# Fitting a nanobody to an acidic helical surface

The site on this target, a Rap1a immunity protein domain-containing protein from Methylophaga, mixes carboxylates with hydrophobic side chains. A binder must cover the nonpolar patches while offering partners to the charges it removes from water. All structures and binding outcomes here are model predictions, and experiments might show otherwise.

Target sequence: MKHYIKTLLLLVLYSAVVVAEDEPDKQCLQISSLTGDYFAQRLEGKTMGEMQQATPPEFMHTEFFKVIDLAINLAFTFPESQTEEQVEQAVYDNCLQHKDH

Starting nanobody: EVQLVESGGGLVQPGGSLRLSCAASGFLIRLYRMSWVRQAPGKGLEWIGRINFLGITTYNPSLKSLVTISRDNSKNTLYLQMNSLRAEDTATYYCATLTFSGAYGGMDYWGQGTTVTVSS

Numbering is sequential along each chain and follows no antibody scheme. Initially, binder R33 and R50 form salt bridges within the target's acidic cluster of D37, E84 and E88. In CDR2, F53 and L54 cover target L34 and F59, while F100 in CDR3 rests against target L29, E88 and Y92. Each candidate is made from, and compared with, the best design so far, called the parent.

## Candidate 1: T99S+Y104G

If the binder takes on T99S+Y104G, its engagement with the target is predicted to be preserved. Position 99 grazes target L29 with either side chain. Removing the ring at 104 sacrifices packing against target Y92, but in the shifted pose the glycine backbone hydrogen-bonds to target Q89, which may compensate. The parent stays.

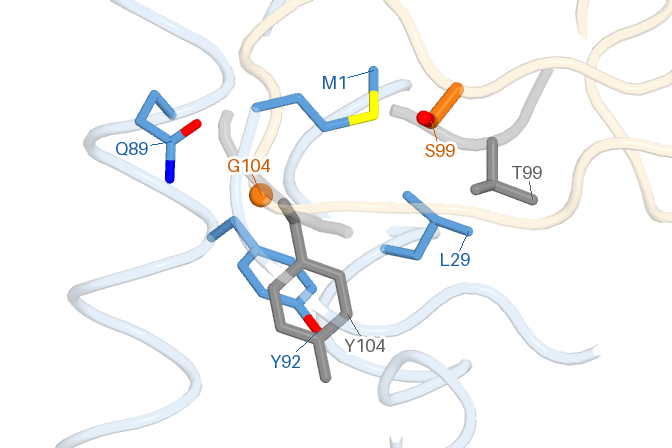
T99S+Y104G, with the old binder laid onto the new pose, shows old side chains in gray, new in orange, and target L29, Q89 and Y92 in blue. These views use one predicted model apiece and draw its polar contacts as dashes; a bond that most other predictions lack is treated as absent in the text.

## Candidate 2: R50H+T99I

Swapping in R50H+T99I is expected to leave a weaker binder. No reliable pose emerges. Histidine, shorter than arginine and mostly neutral, probably cannot maintain the salt bridges to target D37 and E84, although the bulkier side chain at 99 may also contribute. Neither mutation is kept.

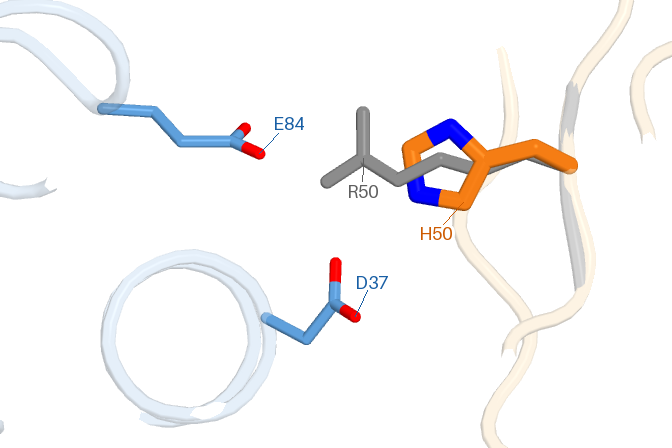
R50H is laid onto the parent's pose beside target D37 and E84.

## Candidate 3: G105S+M107N

The predicted effect of G105S+M107N on affinity is strongly beneficial. Neither original residue touches the target consistently, nor does the new serine, but binder N107 now packs against target P24. The pose shifts, and binder F100 leaves target E88. A small polar amide may suit this acidic target loop better than methionine, though an indirect contribution from the serine remains possible. This candidate becomes the parent.

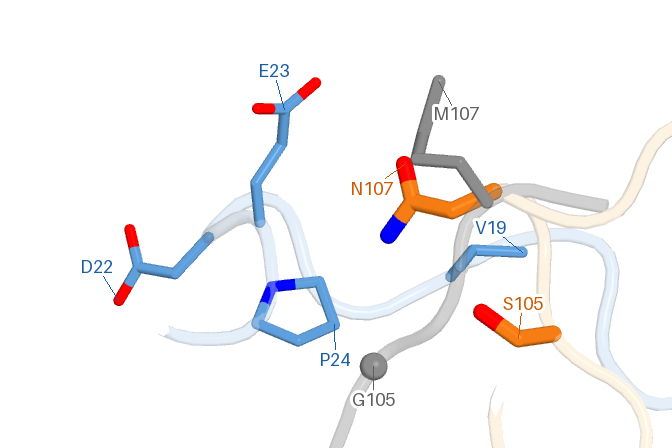
G105S+M107N appears near target D22, E23 and P24, with the old binder laid onto the new pose.

## Candidate 4: F100M+A103I

Per the model, binding after F100M+A103I moves neither up nor down appreciably. In a shifted pose, methionine retains the ring's contacts with target L29 and Y92 and adds E88. Position 103 goes from no steady contact to brushing target Q89. A flexible hydrophobic chain can apparently stand in for phenylalanine here, but the parent is retained.

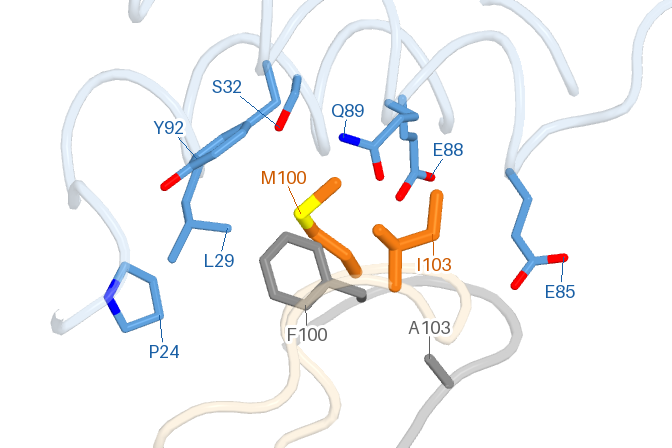
F100M+A103I is shown with target L29, E88, Q89 and Y92.

## Candidate 5: G102Y+N107V

With G102Y+N107V, modelled engagement is impaired. Tyrosine packs against target E85, which glycine only skimmed, but valine loses the contact with target P24. As the pose shifts, binder R33 gains a salt bridge to target E84, while binder S101 loses its hydrogen bonding to target E88. The losses seem to outweigh the gains, and the parent stands.

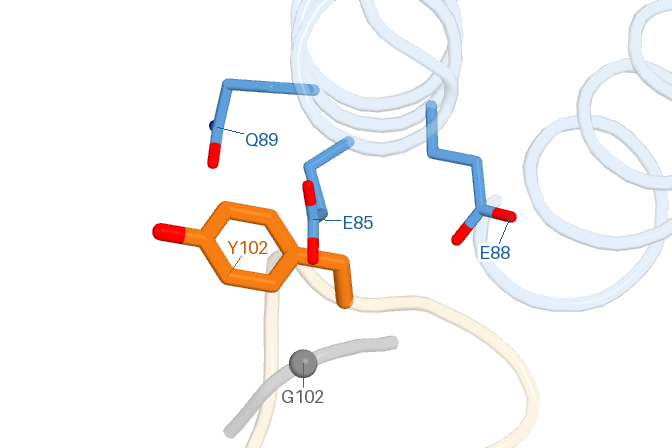
G102Y appears near target E85, E88 and Q89, with the old binder laid onto the new pose.

## Candidate 6: R50D+I56G

Swapping in R50D+I56G is predicted to leave a much weaker binder. Its position on the target is uncertain, so any explanation rests on the parent. Aspartate puts a negative charge where arginine paired with target D37 and E84, and glycine removes the side chain that covered target Y38 and Q41. Both changes are plausibly costly, and both are dropped.

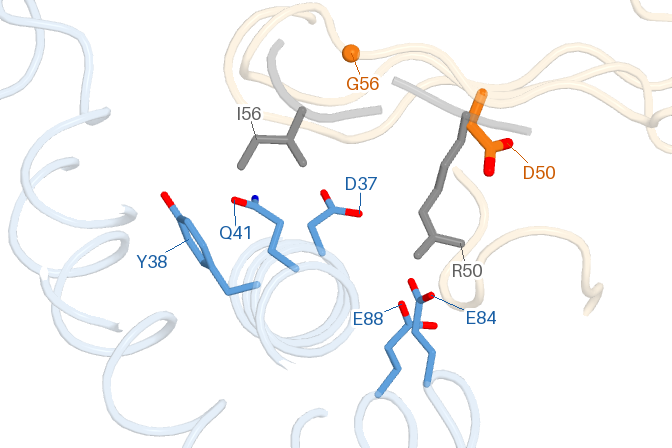
R50D+I56G is shown with target D37, Y38, Q41 and E84.

## Candidate 7: R33G+F100L

The computed effect of R33G+F100L on affinity is strongly detrimental. Again the binder cannot be placed with confidence. Glycine cannot replace arginine's salt bridges to target D37 and E88, a likely cause, but leucine might also fit target L29 and Y92 less well than phenylalanine. The parent is unchanged.

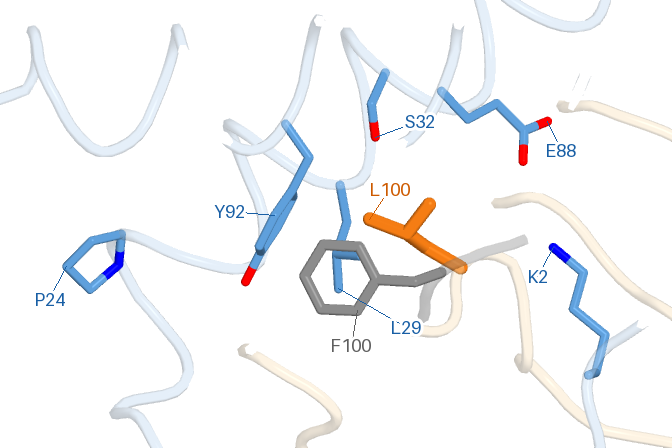
F100L is shown with target P24, L29 and Y92.

## Candidate 8: F53Y+S101F

Per the model, binding after F53Y+S101F moves downward. Tyrosine keeps target Q30 and L34 but trades packing against target F59 for a hydrogen bond to target S33. Phenylalanine at 101 preserves the backbone hydrogen bond to target E88 and loses the side-chain one. A hydroxyl near the hydrophobic patch, or a large ring among carboxylates, may be a poor match. Neither is carried forward.

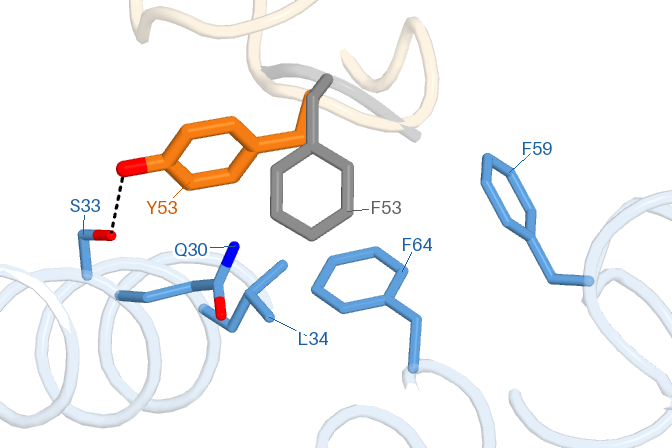
F53Y is shown with target Q30, S33, L34 and F59.

## Candidate 9: R50N+I56H

If the binder takes on R50N+I56H, its engagement is expected to suffer. Neither replacement holds a steady contact, so their links to target D37, E84, Y38 and Q41 disappear. The binder shifts toward target K26 and Q30, while its own N52 and L54 lose contacts. This suggests that CDR2 loosens as a unit. The parent stays.

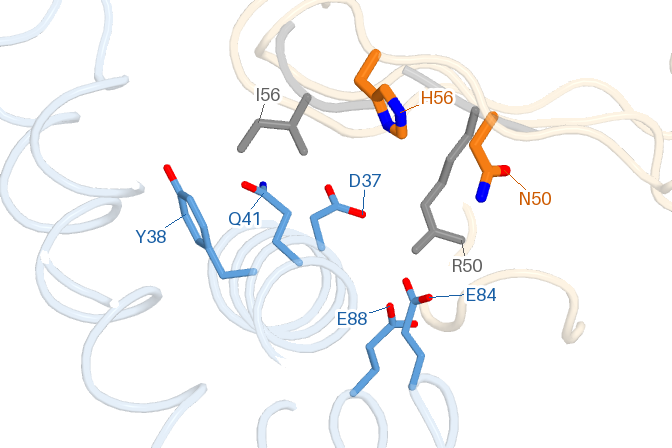
R50N+I56H is shown with target D37, Y38, Q41 and E84.

## Candidate 10: F53L+S101A

Swapping in F53L+S101A is predicted to give a stronger binder. The pose shifts, and position 53 moves from target Q30, L34 and F59 to target F64. Alanine gives up serine's packing against target E85 and its side-chain hydrogen bond to target E88, yet keeps the backbone bond. The hydroxyl thus appears dispensable, and leucine may fit the patch more comfortably. The pair joins the parent.

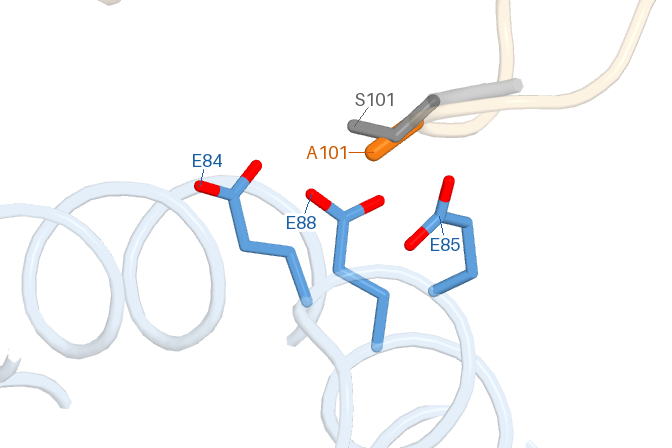
S101A is shown with target E84, E85 and E88.

## Candidate 11: T57L+T99S

The expected effect of T57L+T99S on affinity is beneficial. Position 57 has no lasting target contact before or after. Serine at 99 keeps target L29 and releases P24, while binder F100, A101 and N107 gain packing against target P24, E85 and E23, respectively. Losing a methyl group may let CDR3 settle, but T99S brought no gain in the first candidate's pairing, so context or T57L may matter. This is the new parent.

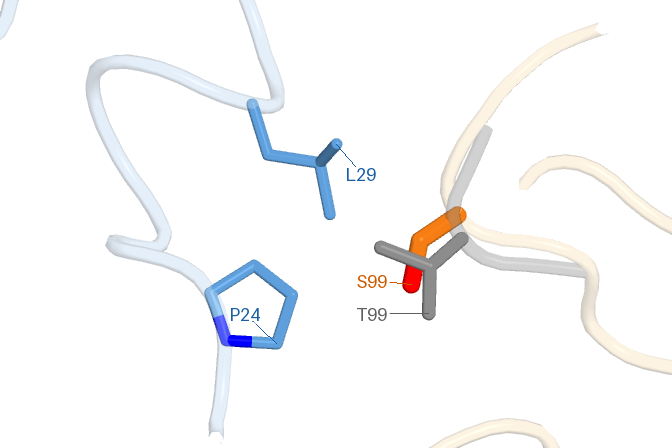
T99S is shown with target P24 and L29.

## Candidate 12: R33K+T58I

Modelled binding after R33K+T58I moves sharply downward. Lysine still bridges to the acidic cluster but lacks arginine's hydrogen bond to the backbone of target S33 and its packing against target D37. Position 58 remains marginal. In the shifted pose, contacts with target F64, Q41 and E44 vanish as others form. Charge alone may be insufficient at 33, though isoleucine could share responsibility. Both mutations are discarded.

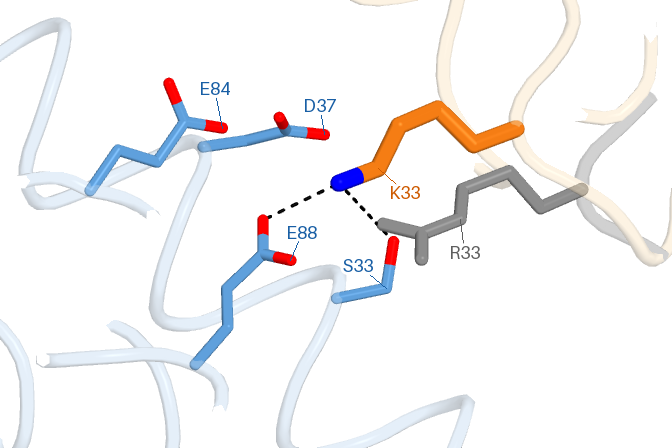
R33K is shown with target S33, D37, E84 and E88.

## Candidate 13: S99V+N107M

With S99V+N107M, predicted engagement is severely impaired. Valine adds contact with target P24. Methionine also touches P24, but loses asparagine's hydrogen bond to the backbone of target D22 and its packing against target E23. Binder F100 slips off target L29 as the pose shifts. Crowding at 99 and the missing amide are both plausible causes. The parent remains.

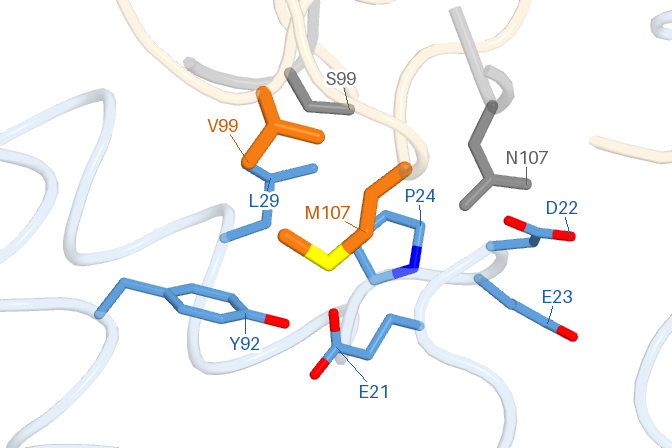
S99V+N107M is shown with target D22, E23, P24 and L29.

## Candidate 14: T58D+N107M

Swapping in T58D+N107M is expected to weaken the binder. Methionine again forfeits target D22 and E23. Aspartate, replacing a threonine that made only glancing contacts, brings negative charge close to target E44. Repulsion may help explain why the shifted pose lacks the salt bridge from binder K64 to that glutamate. The candidate is set aside.

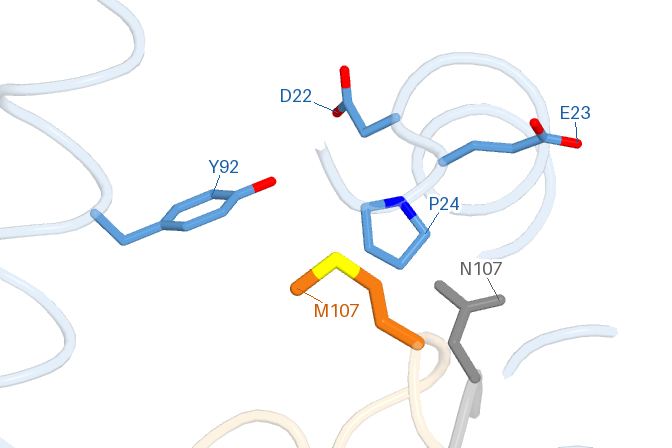
N107M is shown with target D22, E23, P24 and Y92.

## Candidate 15: G102S+N107M

The modelled effect of G102S+N107M on affinity is strongly detrimental. Position 102 loses only a faint contact with target E85, although replacing glycine could restrict the backbone. Methionine lacks the contacts with target D22 and E23, and binder F100 leaves target P24, suggesting a poorer fit to that loop. The parent is kept.

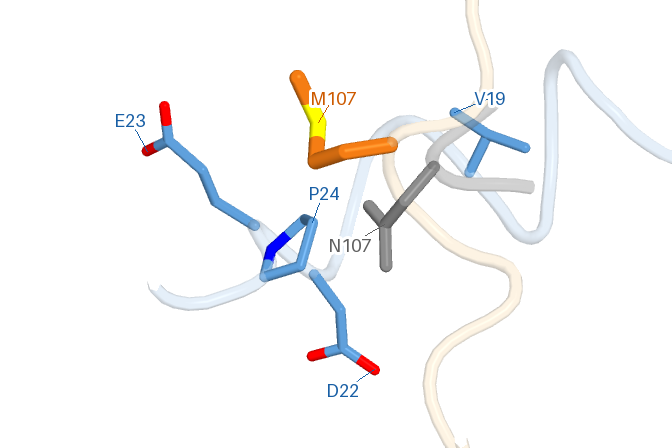
N107M appears near target D22, E23 and P24, with the old binder laid onto the new pose.

## Candidate 16: I56T+S99G

Per the model, binding after I56T+S99G falls. Threonine merely brushes target Q41, where isoleucine covered both Y38 and Q41, and glycine loses serine's contact with target L29. The pose shifts and binder Y32 reaches L29 instead, but such rearrangements apparently cannot repay the lost packing. Neither mutation is retained.

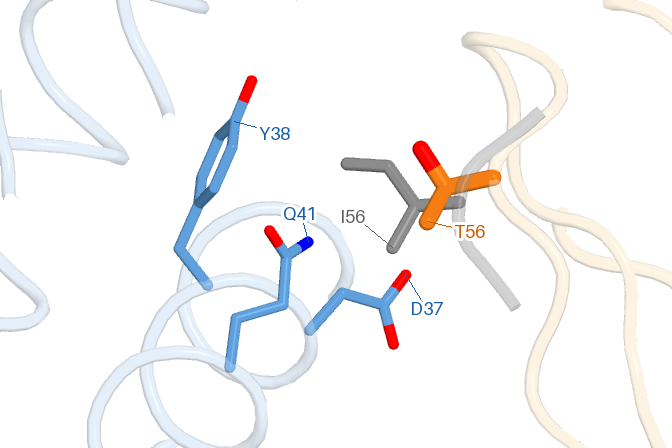
I56T is shown with target D37, Y38 and Q41.

## Candidate 17: Y104G+N107M

If the binder takes on Y104G+N107M, its engagement is predicted to be greatly impaired. Position 104 has no steady target contact in either design, whereas methionine again loses target D22 and E23, and binder F100 loses target P24. Because Y104G was tolerated in the first candidate, N107M is the likelier cause, though that comparison involves a different parent. The present parent stays.

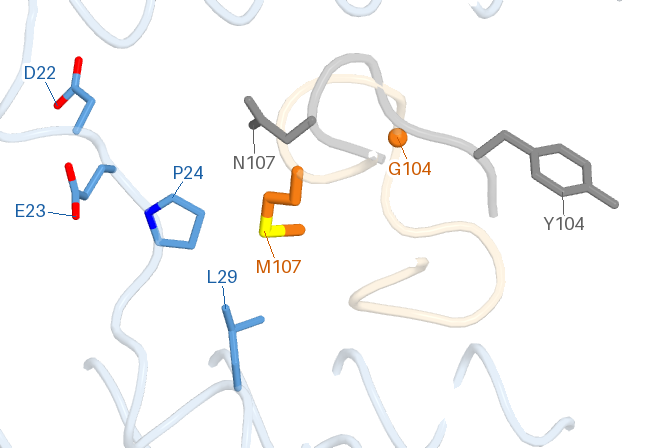
Y104G+N107M is shown with target D22, E23, P24 and L29.

## Candidate 18: A101S+N107M

Swapping in A101S+N107M leaves a much weaker binder in the model. Serine restores a side-chain hydrogen bond to target E88 but gives up packing against target E85. The bond to target D22 disappears, and the shifted pose sheds contacts with target Q41 and E44. A hydrogen bond gained in one place evidently need not replace one lost elsewhere. The parent is unchanged.

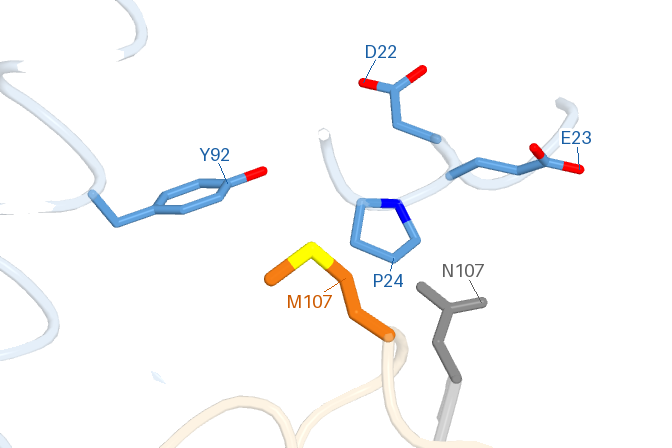
N107M is shown beside target D22, E23, P24 and Y92.

## Candidate 19: L54I+D108I

The predicted effect of L54I+D108I on affinity is strongly detrimental. Isoleucine at 54 keeps target L34, P56, F59 and I68, losing only Y38, and position 108 has no steady contact either way. Yet the binder adopts a different pose. These contacts do not explain so large a loss; altered branching at 54 or a reshaped CDR3 might. Neither mutation is kept.

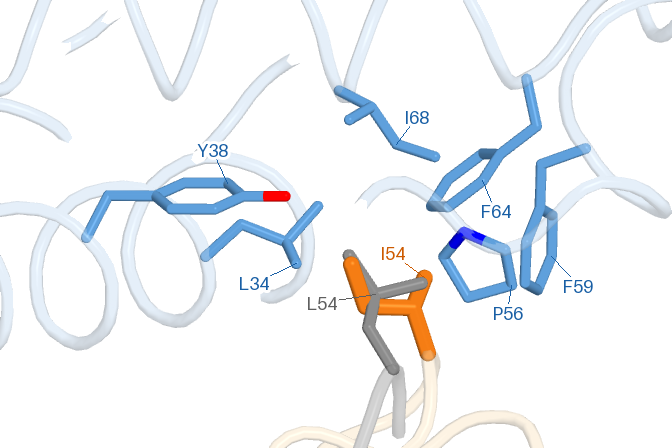
L54I is shown with target L34, Y38, P56, F59 and I68.

## The resulting design

The best design is candidate 11, which carries F53L+T57L+T99S+S101A+G105S+M107N. It is predicted to bind far better than the starting nanobody, and its interface is modelled with confidence.

Final sequence: EVQLVESGGGLVQPGGSLRLSCAASGFLIRLYRMSWVRQAPGKGLEWIGRINLLGILTYNPSLKSLVTISRDNSKNTLYLQMNSLRAEDTATYYCATLSFAGAYSGNDYWGQGTTVTVSS

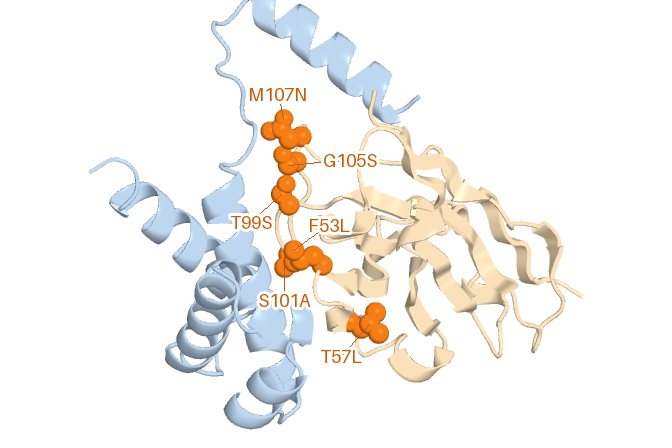
The final complex shows the target in pale blue, the binder in pale orange, and side chains that differ from the start as orange spheres.

## What this target wants from a binder

Because the mutations came in pairs, preferences at single positions are inferences. At the acidic cluster of target D37, E84 and E88, the predictions favor arginines at binder positions 33 and 50, supported by a hydrogen bond from binder N52. Framework K64 adds a salt bridge to target E44.

On the nonpolar surfaces, they favor leucines at binder 53 and 54 against the patch containing target L34, F59 and F64, and isoleucine at 56 over target Y38 and Q41. Binder position 100 suits a large hydrophobic residue, phenylalanine or possibly methionine, against target L29 and Y92, flanked by the small S99 and A101. The most consistent preference is for asparagine at binder 107, hydrogen-bonded to the backbone of target D22: every candidate that replaces it has weaker predicted binding.

The predictions argue against replacing either arginine, even with lysine at 33, and against placing acidic residues beside the target's carboxylates. They also disfavor small or polar residues at binder 56, bulky ones at 99, 101 or 102, and hydrophobic ones at 107.